# Mutating an antibody Fv against SUSD2

The starting design was an antibody Fv that sat across several loops and a helix of human Sushi domain-containing protein 2 (SUSD2). Every structure and outcome described here was computed, and binding was never measured.

Target sequence: RLASAFGDPHFVTFDGTNFTFNGRGEYVLLEAALTDLRVQARAQPGTMSNGTETRGTGLTAVAVQEGNSDVVEVRLANRTGGLEVLLNQEVLSFTEQSWMDLKGMFLSVAAGDRVSIMLASGAGLEVSVQGPFLSVSVLLPEKFLTHTHGLLGTLNNDPTDDFTLHSGRVLPPGTSPQELFLFGANWTVHNASSL

Starting design: VH: QVTLVESGGGVVQPGRSLRLSCAFSGFSLSTTGYYVGWIRQAPGKGLEWVAEIIYDDEKRYNPALKSRFTISRDNSKNTLYLQMNSLRAEDTAVYFCARDRYYDSSGKAFDIWGQGTTVTVSS VL: DIQMTQSPSFLSASVGDRVSITCKASQGISSYVAWYQQKPGKAPKLLIYDASTLQSGVPDRFSGSGSGTDFTLTISSLQPEDFATYYCQQLVIYPLTFGQGTKLEIK

A model of the two together, with the target as the first chain:
């Protein structure tokens, strides 16, 4: 099952719900206790090639860890407009080869602007550049059914509970744009939980 | 039912300071997901964006003004402020406060405006 | 800074006419454009946001179109209350610049 986050930023949950959340900070895209999978993203204003700042926000970094795997972060490169990949907070180089077999995951890089990550569970991430922001796709195998939380929703074939807060409270269908902002903000990553 | 009322305008000499206020009614400044800010209009001229505060208290300024102008708010008084220092003749304008619906996926636009307060910088 | 250039600066028209005002951005701004109406001595009033979405309470004779750099506000059948000055604004890249305005006058 596929979910995505892209642009300014628009989210499509695993169950197909669409929403926009112009957050500022770090957020939980996905947590799945089944494999101890955690995917976090940073949302912030974008910087255009001429140094000007966007008013709205989008994703500029994403980090993933599963169980005791290595921690991988993919972020926009400050000066080149491409992507940087960090392994446990250290920048990796793909000049010698376009892939790496890491602890608990496999990375591949295309043209410096697309990164694919395959996790031991079969979960996958694809990260690409979209203007001043990232485009992120997350693919989960069926074993994750009923086991997901975060901005990408609950994977249970019921889109009506995709807006589930950290507390377990569900925002109803037809939730106002202001209440959707509360859903997004509710999934904020605090410093102690940051990857 | 949302209204914004500016105050604090007047005639001042160049080099002086002035603080504008904008009182909100029917809307709480503590509400997340909005921008609130100031736009000005010199006599006979067009609109010029001055500054805004984002819901997380981040501030953004017109680069030409940021050395002299400071935006702030007091949520307990439901009031937005603009502190204007080292005023110049070119700062003469009507100053509007305004609200933007930041959380709306389609709309980044100032949907509610005050009536404006006039600042005249003259010797 | 993004320049927003409106055309024309003045427009003279009769009640019932169809009129169009254009706004050109100096670089791509997707659809992040608003249009405002302002009458003398009054604050601006929002008409259109996101290039083409009509603000609540605005008559449907107003419409907006465009994407990227070229945007158009259209009034399909001009009414006496529509004589005003119109501004476009981009709201995507700081500073949040306005067009210089288009004054719509009765013929």
């Amino acid at each position: 099952r596929l979910a995505s986050a892209f642009g300014d930023p628009h989210f499509v949950t695993f169950d197909g719900t669409n929403f926009t959340f112009n957050g500022r900070g770090e957020y939980v895209l996905l947590e799945a206790a089944l494999t101890d999978l955690r995917v976090q993203a940073r949302a912030q204003p974008g910087t255009m090639s001429n140094g000007t700042e966007t008013r709205g926000t989008g994703l500029t970094a994403v980090a993933v860890q599963e169980g005791n795997s290595d921690v991988v972060e993919v972020r926009l490169a400050n000066r080149t407009g491409g992507l940087e990949v960090l392994l446990n907070q250290e920048v990796l180089s793909f000049t010698e080869q376009s892939w790496m077999d890491l602890k608990g995951m496999f990375l591949s890089v295309a043209a410096g602007d697309r990164v694919s990550i395959m996790l031991a569970s079969g979960a996958g991430l694809e990260v690409s550049v979209q203007g001043p922001f990232l485009s992120v796709s997350v693919l989960l195998p069926e074993k994750f059914l009923t086991h997901t939380h975060g901005l990408l929703g609950t994977l249970n074939n019921d889109p009506t509970d995709d807006f589930t807060l950290h507390s377990g409270r569900v925002l109803p269908p037809g939730t106002s744009p202001q209440e959707l902002f509360l859903f997004g903000a509710n999934w904020t990553v605090h410093n102690a939980s940051s990857l | 039912q949302v209204t914004l009322v500016e105050s604090g305008g007047g005639v001042v000499q160049p080099g002086r300071s002035l603080r504008l206020s904008c009182a909100f009614s029917g809307f709480s400044l503590s509400t997340t997901g909005y921008y609130v800010g100031w736009i000005r209009q010199a006599p006979g001229k067009g609109l010029e964006w001055v500054a805004e505060i984002i819901y997380d208290d981040e501030k953004r300024y017109n680069p030409a003004l940021k050395s002299r102008f400071t935006i702030s708010r007091d949520n307990s008084k439901n009031t937005l402020y603009l502190q204007m220092n080292s005023l110049r003749a070119e700062d003469t304008a009507v100053y509007f406060c305004a609200r933007d619906r930041y959380y709306d996926s389609s709309g980044k636009a100032f949907d509610i405006w005050g009536q404006g307060t006039t600042v005249t910088v003259s010797s | 800074d993004i320049q927003m250039t409106q055309s024309p600066s003045f427009l003279s028209a009769s009640v019932g006419d169809r009129v169009s005002i254009t706004c050109k951005a100096s670089q791509g701004i997707s659809s992040y454009v608003a249009w405002y109406q302002q009458k003398p001595g009054k604050a601006p009033k929002l008409l259109i946001y996101d290039a083409s979405t009509l603000q609540s309470g605005v008559p449907d004779r107003f419409s907006g179109s465009g994407s990227g750099t070229d945007f158009t506000l259209t009034i399909s059948s001009l009414q006496p209350e529509d004589f005003a000055t119109y501004y476009c604004q981009q709201l995507v890249i700081y500073p949040l610049t306005f067009g210089q305005g288009t004054k719509l006058e009765i013929k």

Numbering is sequential along each chain rather than by an antibody scheme. Mutations are always in the Fv, and other residues without a heavy-chain or light-chain label belong to the target.

Two target arginines organized the interface. Arg55 formed salt bridges with heavy-chain Glu52 and Asp100 and lay against heavy-chain Tyr35. Arg24 met heavy-chain Ile54, Tyr55 and Asp56. On the helix, Phe181 touched heavy-chain Thr32, Tyr55 and Tyr103, while light-chain CDR3 made backbone hydrogen bonds with Glu53 and Arg55. Each round was compared with the parent sequence, meaning the best design up to that point.

## Round 1: heavy-chain Glu58→Tyr and Tyr102→Gln

Combining heavy-chain Glu58→Tyr and Tyr102→Gln produced a large predicted loss. The glutamate had only grazed Arg24, whereas the original tyrosine, in CDR3, had rested against Asn22. The mutant could not be placed reliably on the target, so its contacts could not be interpreted, and neither mutation could be blamed alone.

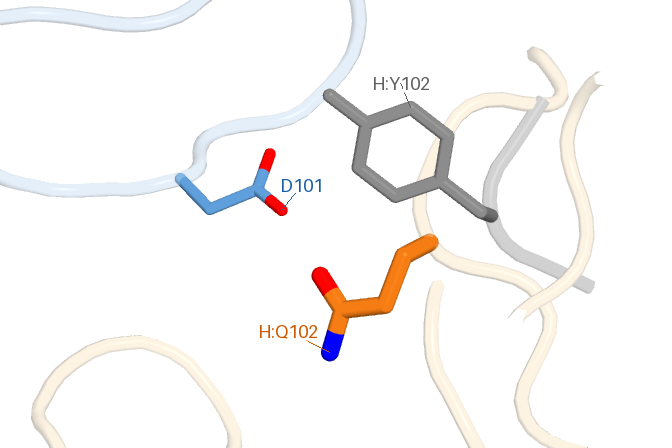
Heavy-chain Tyr102→Gln with the old binder overlaid on the new pose, showing the old side chain in gray, the new one in orange and target Asp101 in blue. Dashes in these pictures mark polar contacts in a single prediction; the text goes by what most predictions agree on, which may be fewer bonds.

## Round 2: heavy-chain Thr32→Phe and Tyr55→Ile

With heavy-chain Thr32→Phe and Tyr55→Ile, the design was far inferior by the score. Both original residues had touched Phe181, and the tyrosine had also lain against Arg24. No trustworthy pose emerged. Losing a ring that spanned two target segments may have been costly, but the paired mutations left that unresolved.

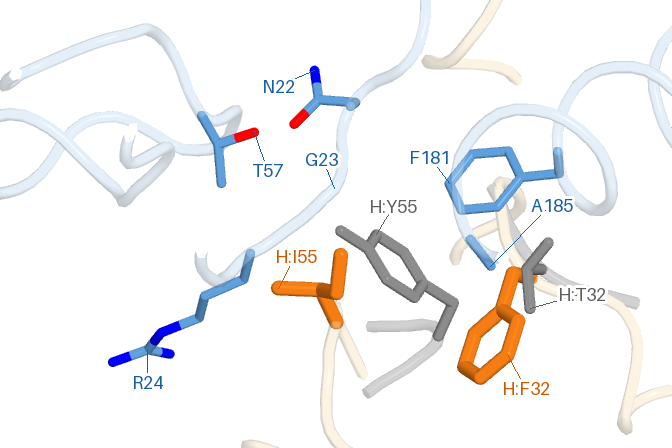
Heavy-chain Thr32→Phe and Tyr55→Ile, with the old binder overlaid on the new pose, near target Asn22, Arg24, Phe181 and Ala185.

## Round 3: heavy-chain Thr32→Leu and Tyr35→Asp

The modelled interface improved with heavy-chain Thr32→Leu and Tyr35→Asp, both in CDR1. Leucine kept the threonine's contact with Phe181 and reached Leu182, a natural match for this hydrophobic face of the helix. Aspartate replaced the tyrosine's packing against Arg55 with a salt bridge. Elsewhere, heavy-chain Tyr102 gained contact with Arg24, and heavy-chain Lys108 hydrogen-bonded to Asn22. Either mutation, or both, could have supplied the benefit, and they entered the parent sequence together.

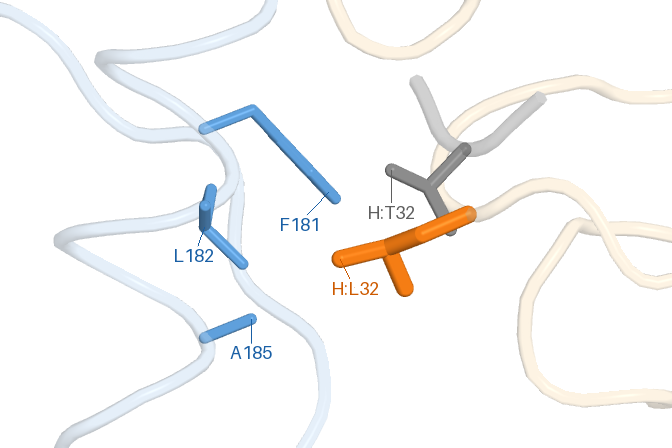
Heavy-chain Thr32→Leu beside target Phe181, Leu182 and Ala185.

## Round 4: heavy-chain Tyr102→Asp

Heavy-chain Tyr102→Asp was predicted to be deleterious. The tyrosine had hydrogen-bonded to the Asn22 backbone while nestling among Asn22, Arg24 and Phe181. Aspartate made its own hydrogen bonds to Asn22 and a salt bridge with Arg55, but gave up that packing. Surrounding hydrogen bonds rearranged, and heavy-chain Leu32 lost Leu182. The new polar contacts apparently could not compensate for the missing ring.

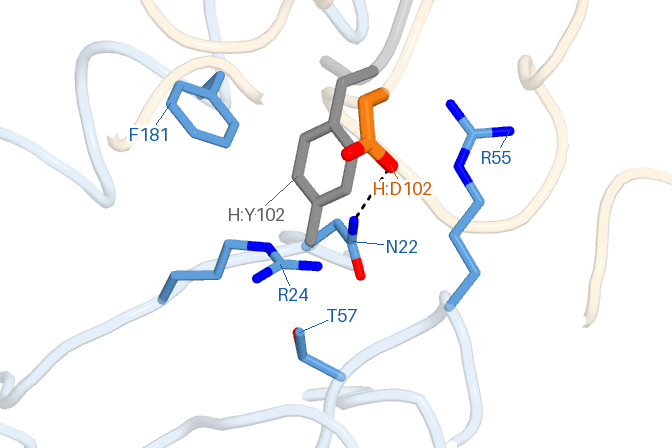
Heavy-chain Tyr102→Asp among target Asn22, Arg24, Arg55 and Phe181.

## Round 5: heavy-chain Ile54→Gln

Predicted affinity probably decreased with heavy-chain Ile54→Gln. At this CDR2 position, glutamine preserved the isoleucine's contact with Arg24 and added a hydrogen bond to it. Heavy-chain Asp35 also gained a salt bridge with Arg24, but heavy-chain Leu32 slipped off Phe181. Removing water from an amide carries a cost, which the new bond may not have repaid.

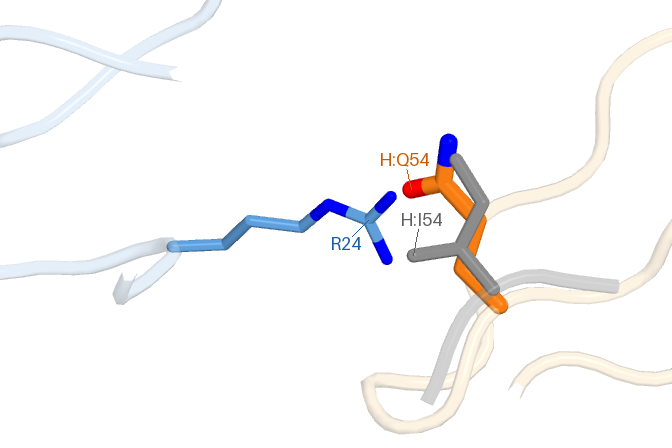
Heavy-chain Ile54→Gln next to target Arg24.

## Round 6: heavy-chain Ile54→Tyr

Heavy-chain Ile54→Tyr was inferior to the parent sequence by the score. Tyrosine likewise lay against Arg24 and hydrogen-bonded to it. However, heavy-chain Tyr55 lost its hold on that arginine, and heavy-chain Asp35 lost its salt bridge with Arg55, although heavy-chain Tyr34 gained a hydrogen bond to Gln178. The added bonds seem to have come at the expense of established contacts.

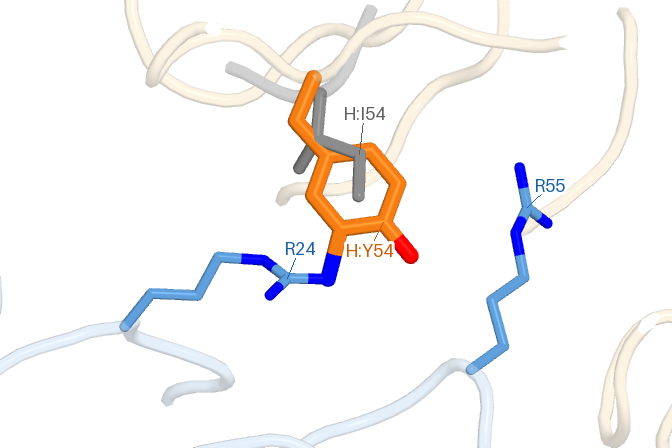
Heavy-chain Ile54→Tyr with target Arg24 and Arg55.

## Round 7: heavy-chain Ile54→Trp

Heavy-chain Ile54→Trp brought a predicted gain and was carried forward. The indole covered Arg24 and extended to Pro45, which isoleucine, glutamine and tyrosine had not engaged. That broader, largely nonpolar surface plausibly made the difference.

The charge network shifted too. Heavy-chain Asp35 switched its salt bridge from Arg55 to Arg24, heavy-chain Glu52 lost its bridge to Arg55, and heavy-chain Tyr102 and Lys108 drew close to Arg55. The gain therefore came despite less favorable charge pairing around that arginine.

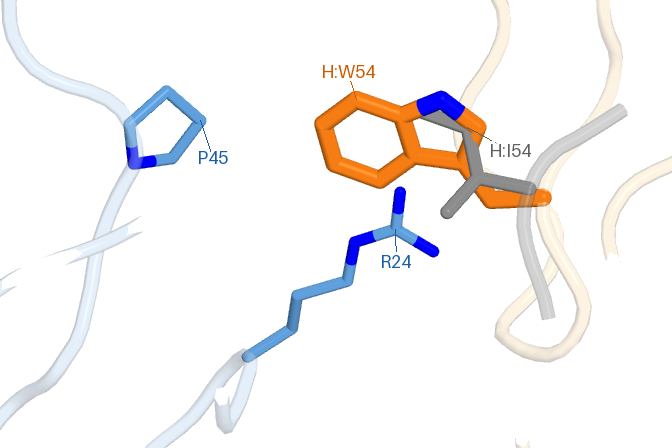
Heavy-chain Ile54→Trp alongside target Arg24 and Pro45.

## Round 8: light-chain Val92→Tyr

Light-chain Val92→Tyr was predicted to be neutral and was not kept. This CDR3 residue bonded to Arg55 backbone to backbone, which tyrosine did just as valine had. Neighboring light-chain Ile93 picked up contacts with Glu53 and Thr54, without evident benefit.

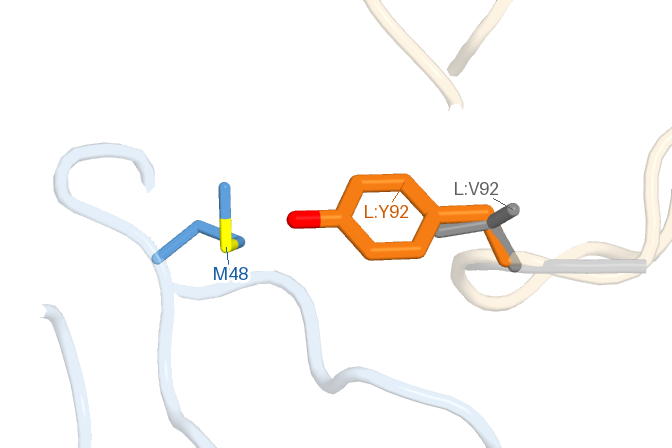
Light-chain Val92→Tyr with target Met48.

## Round 9: heavy-chain Tyr102→Leu

The modelled interface deteriorated sharply with heavy-chain Tyr102→Leu. In the parent sequence, the tyrosine touched Asn22, Arg24, Arg55 and Phe181 and hydrogen-bonded to the Asn22 backbone. The leucine variant had no dependable placement. Hydrophobicity alone thus seemed insufficient here, as leucine offers neither a flat ring nor a hydrogen-bonding side chain.

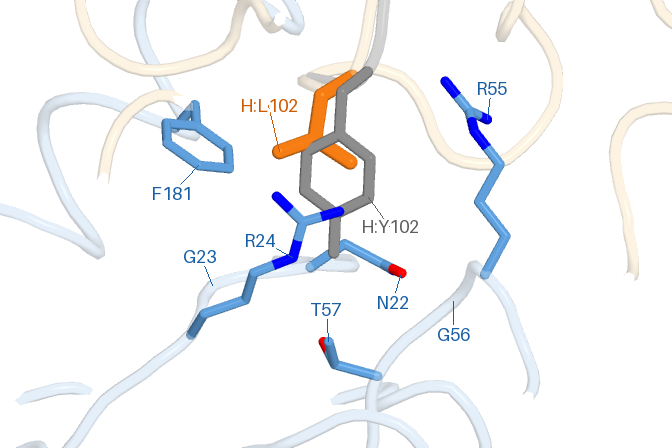
Heavy-chain Tyr102→Leu with target Asn22, Arg24, Arg55 and Phe181.

## Round 10: light-chain Val92→Gln

Predicted affinity was essentially unchanged by light-chain Val92→Gln. The main-chain hydrogen bond with Arg55 persisted and the amide found no new partner, consistent with a position that works mainly through its backbone. The parent sequence stayed as it was.

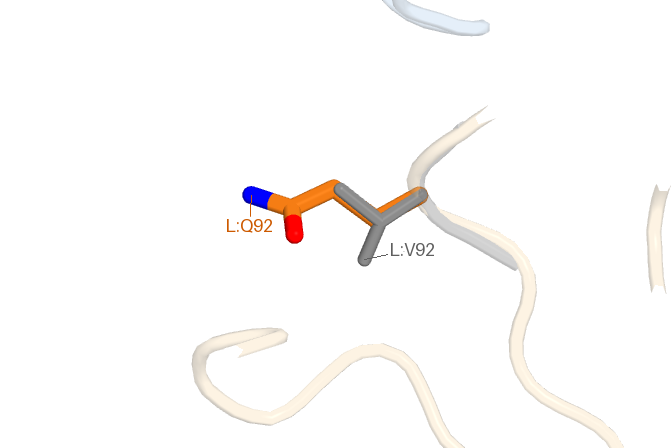
Light-chain Val92→Gln, with no target residue near enough to be drawn.

## Round 11: light-chain Val92→His

Light-chain Val92→His was slightly superior by the score and joined the parent sequence. Histidine made the same backbone hydrogen bond with Arg55 as valine, tyrosine and glutamine had, so the contacts did not explain its small advantage.

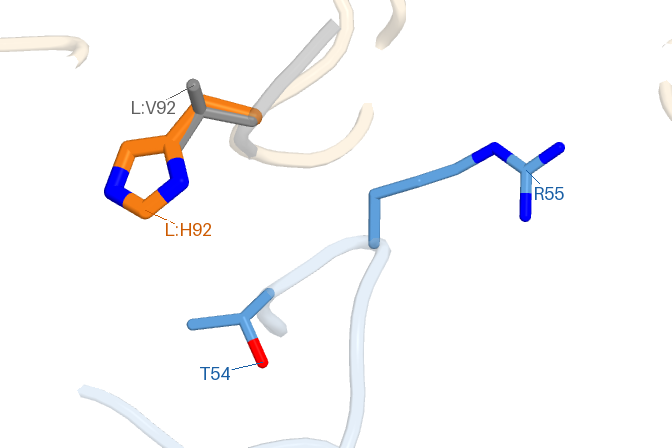
Light-chain Val92→His near target Thr54 and Arg55.

## Round 12: heavy-chain Ser105→Ile

Heavy-chain Ser105→Ile gave no appreciable predicted gain or loss. Serine, in CDR3, had touched Thr20, and the bulkier isoleucine reached Asn22 as well. Heavy-chain Asp56 also settled against Arg24, but heavy-chain Lys108 lost its hydrogen bond to Asn22. These changes may have cancelled out, and serine was retained.

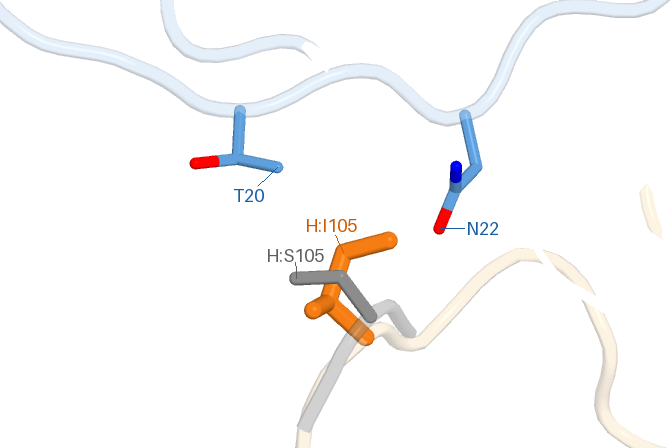
Heavy-chain Ser105→Ile beside target Thr20 and Asn22.

## Round 13: heavy-chain Tyr102→Trp

Predicted affinity decreased with heavy-chain Tyr102→Trp. Tryptophan reproduced the tyrosine's contacts, including the hydrogen bond to the Asn22 backbone, and added Gly56. Despite some new contacts elsewhere, heavy-chain Leu32 lost Leu182, heavy-chain Lys108 came away from Arg55, and light-chain Tyr32 lost its hydrogen bond to Asp8. The larger ring may have fitted only by disturbing other parts of the interface.

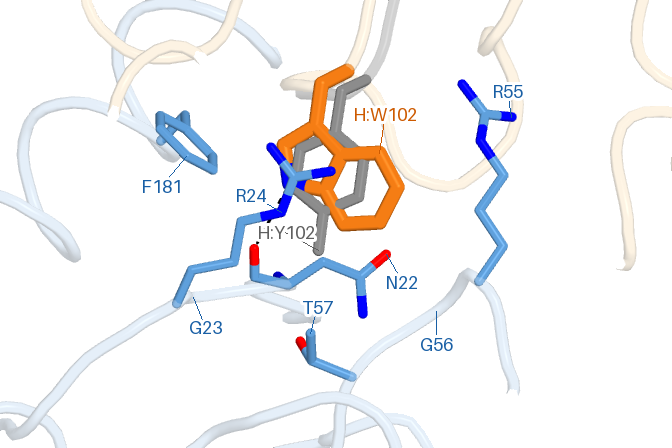
Heavy-chain Tyr102→Trp among target Asn22, Arg24, Arg55, Gly56 and Phe181.

## Round 14: heavy-chain Glu52→Trp and Asp56→Glu

Together, heavy-chain Glu52→Trp and Asp56→Glu were predicted to be deleterious. Position 52 remained at the fringe of Arg55 with either side chain. At position 56, the longer glutamate turned a glancing contact with Arg24 into packing and a salt bridge. Meanwhile, heavy-chain Tyr102 lost contact with Arg55. Replacing an acid near that arginine with a bulky ring may have outweighed the new bridge, but neither mutation was tested alone.

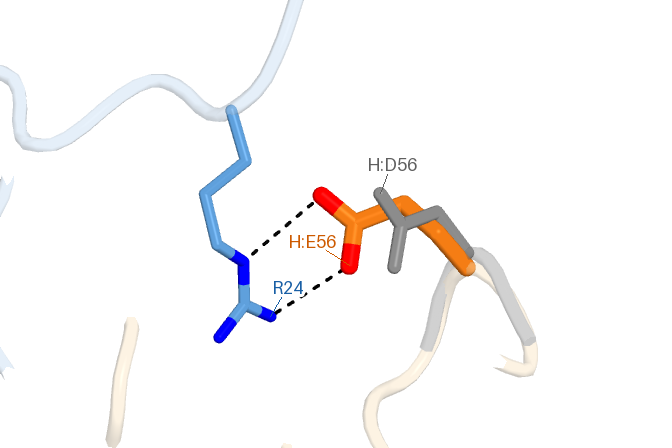
Heavy-chain Asp56→Glu next to target Arg24.

## The resulting design

The best design overall came from round 11 and carried heavy-chain Thr32→Leu, Tyr35→Asp and Ile54→Trp with light-chain Val92→His. It was far superior to the start by the score, and its interface was predicted with confidence.

Final design: VH: QVTLVESGGGVVQPGRSLRLSCAFSGFSLSTLGYDVGWIRQAPGKGLEWVAEIWYDDEKRYNPALKSRFTISRDNSKNTLYLQMNSLRAEDTAVYFCARDRYYDSSGKAFDIWGQGTTVTVSS VL: DIQMTQSPSFLSASVGDRVSITCKASQGISSYVAWYQQKPGKAPKLLIYDASTLQSGVPDRFSGSGSGTDFTLTISSLQPEDFATYYCQQLHIYPLTFGQGTKLEIK

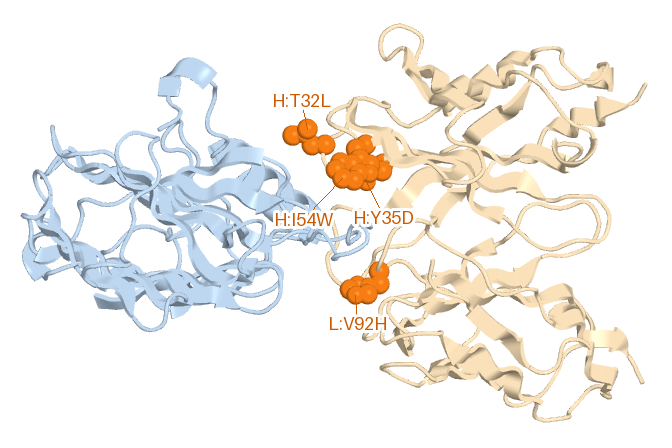
The whole final complex, with SUSD2 in pale blue, the Fv in pale orange and the side chains that differ from the start as orange spheres.

## What SUSD2 wants from a binder

The predictions favor surrounding Arg24 and Arg55 with aromatic rings and acids. In the final model, Arg24 lay against heavy-chain Trp54 and Tyr55 and paired with heavy-chain Asp35, while Arg55 paired with heavy-chain Asp100 and touched light-chain Tyr94 and Leu96. Heavy-chain Tyr102 linked both arginines with Asn22 and Phe181. The helix appears to suit nonpolar and aromatic side chains, supplied by heavy-chain Leu32, Tyr55 and Tyr103, although the benefits of heavy-chain Leu32 and Asp35 were never separated.

The predictions argue for keeping tyrosine at heavy-chain 102, where aspartate, tryptophan and especially leucine fell short. At heavy-chain 54, they favor a broad ring that reaches Pro45 over a side chain that adds a hydrogen bond to Arg24. Light-chain 92 tolerated varied side chains, with a slight preference for histidine, and heavy-chain 105 accepted isoleucine without benefit. The trade to avoid is a new hydrogen bond or salt bridge at the cost of existing packing, which repeatedly accompanied a predicted loss.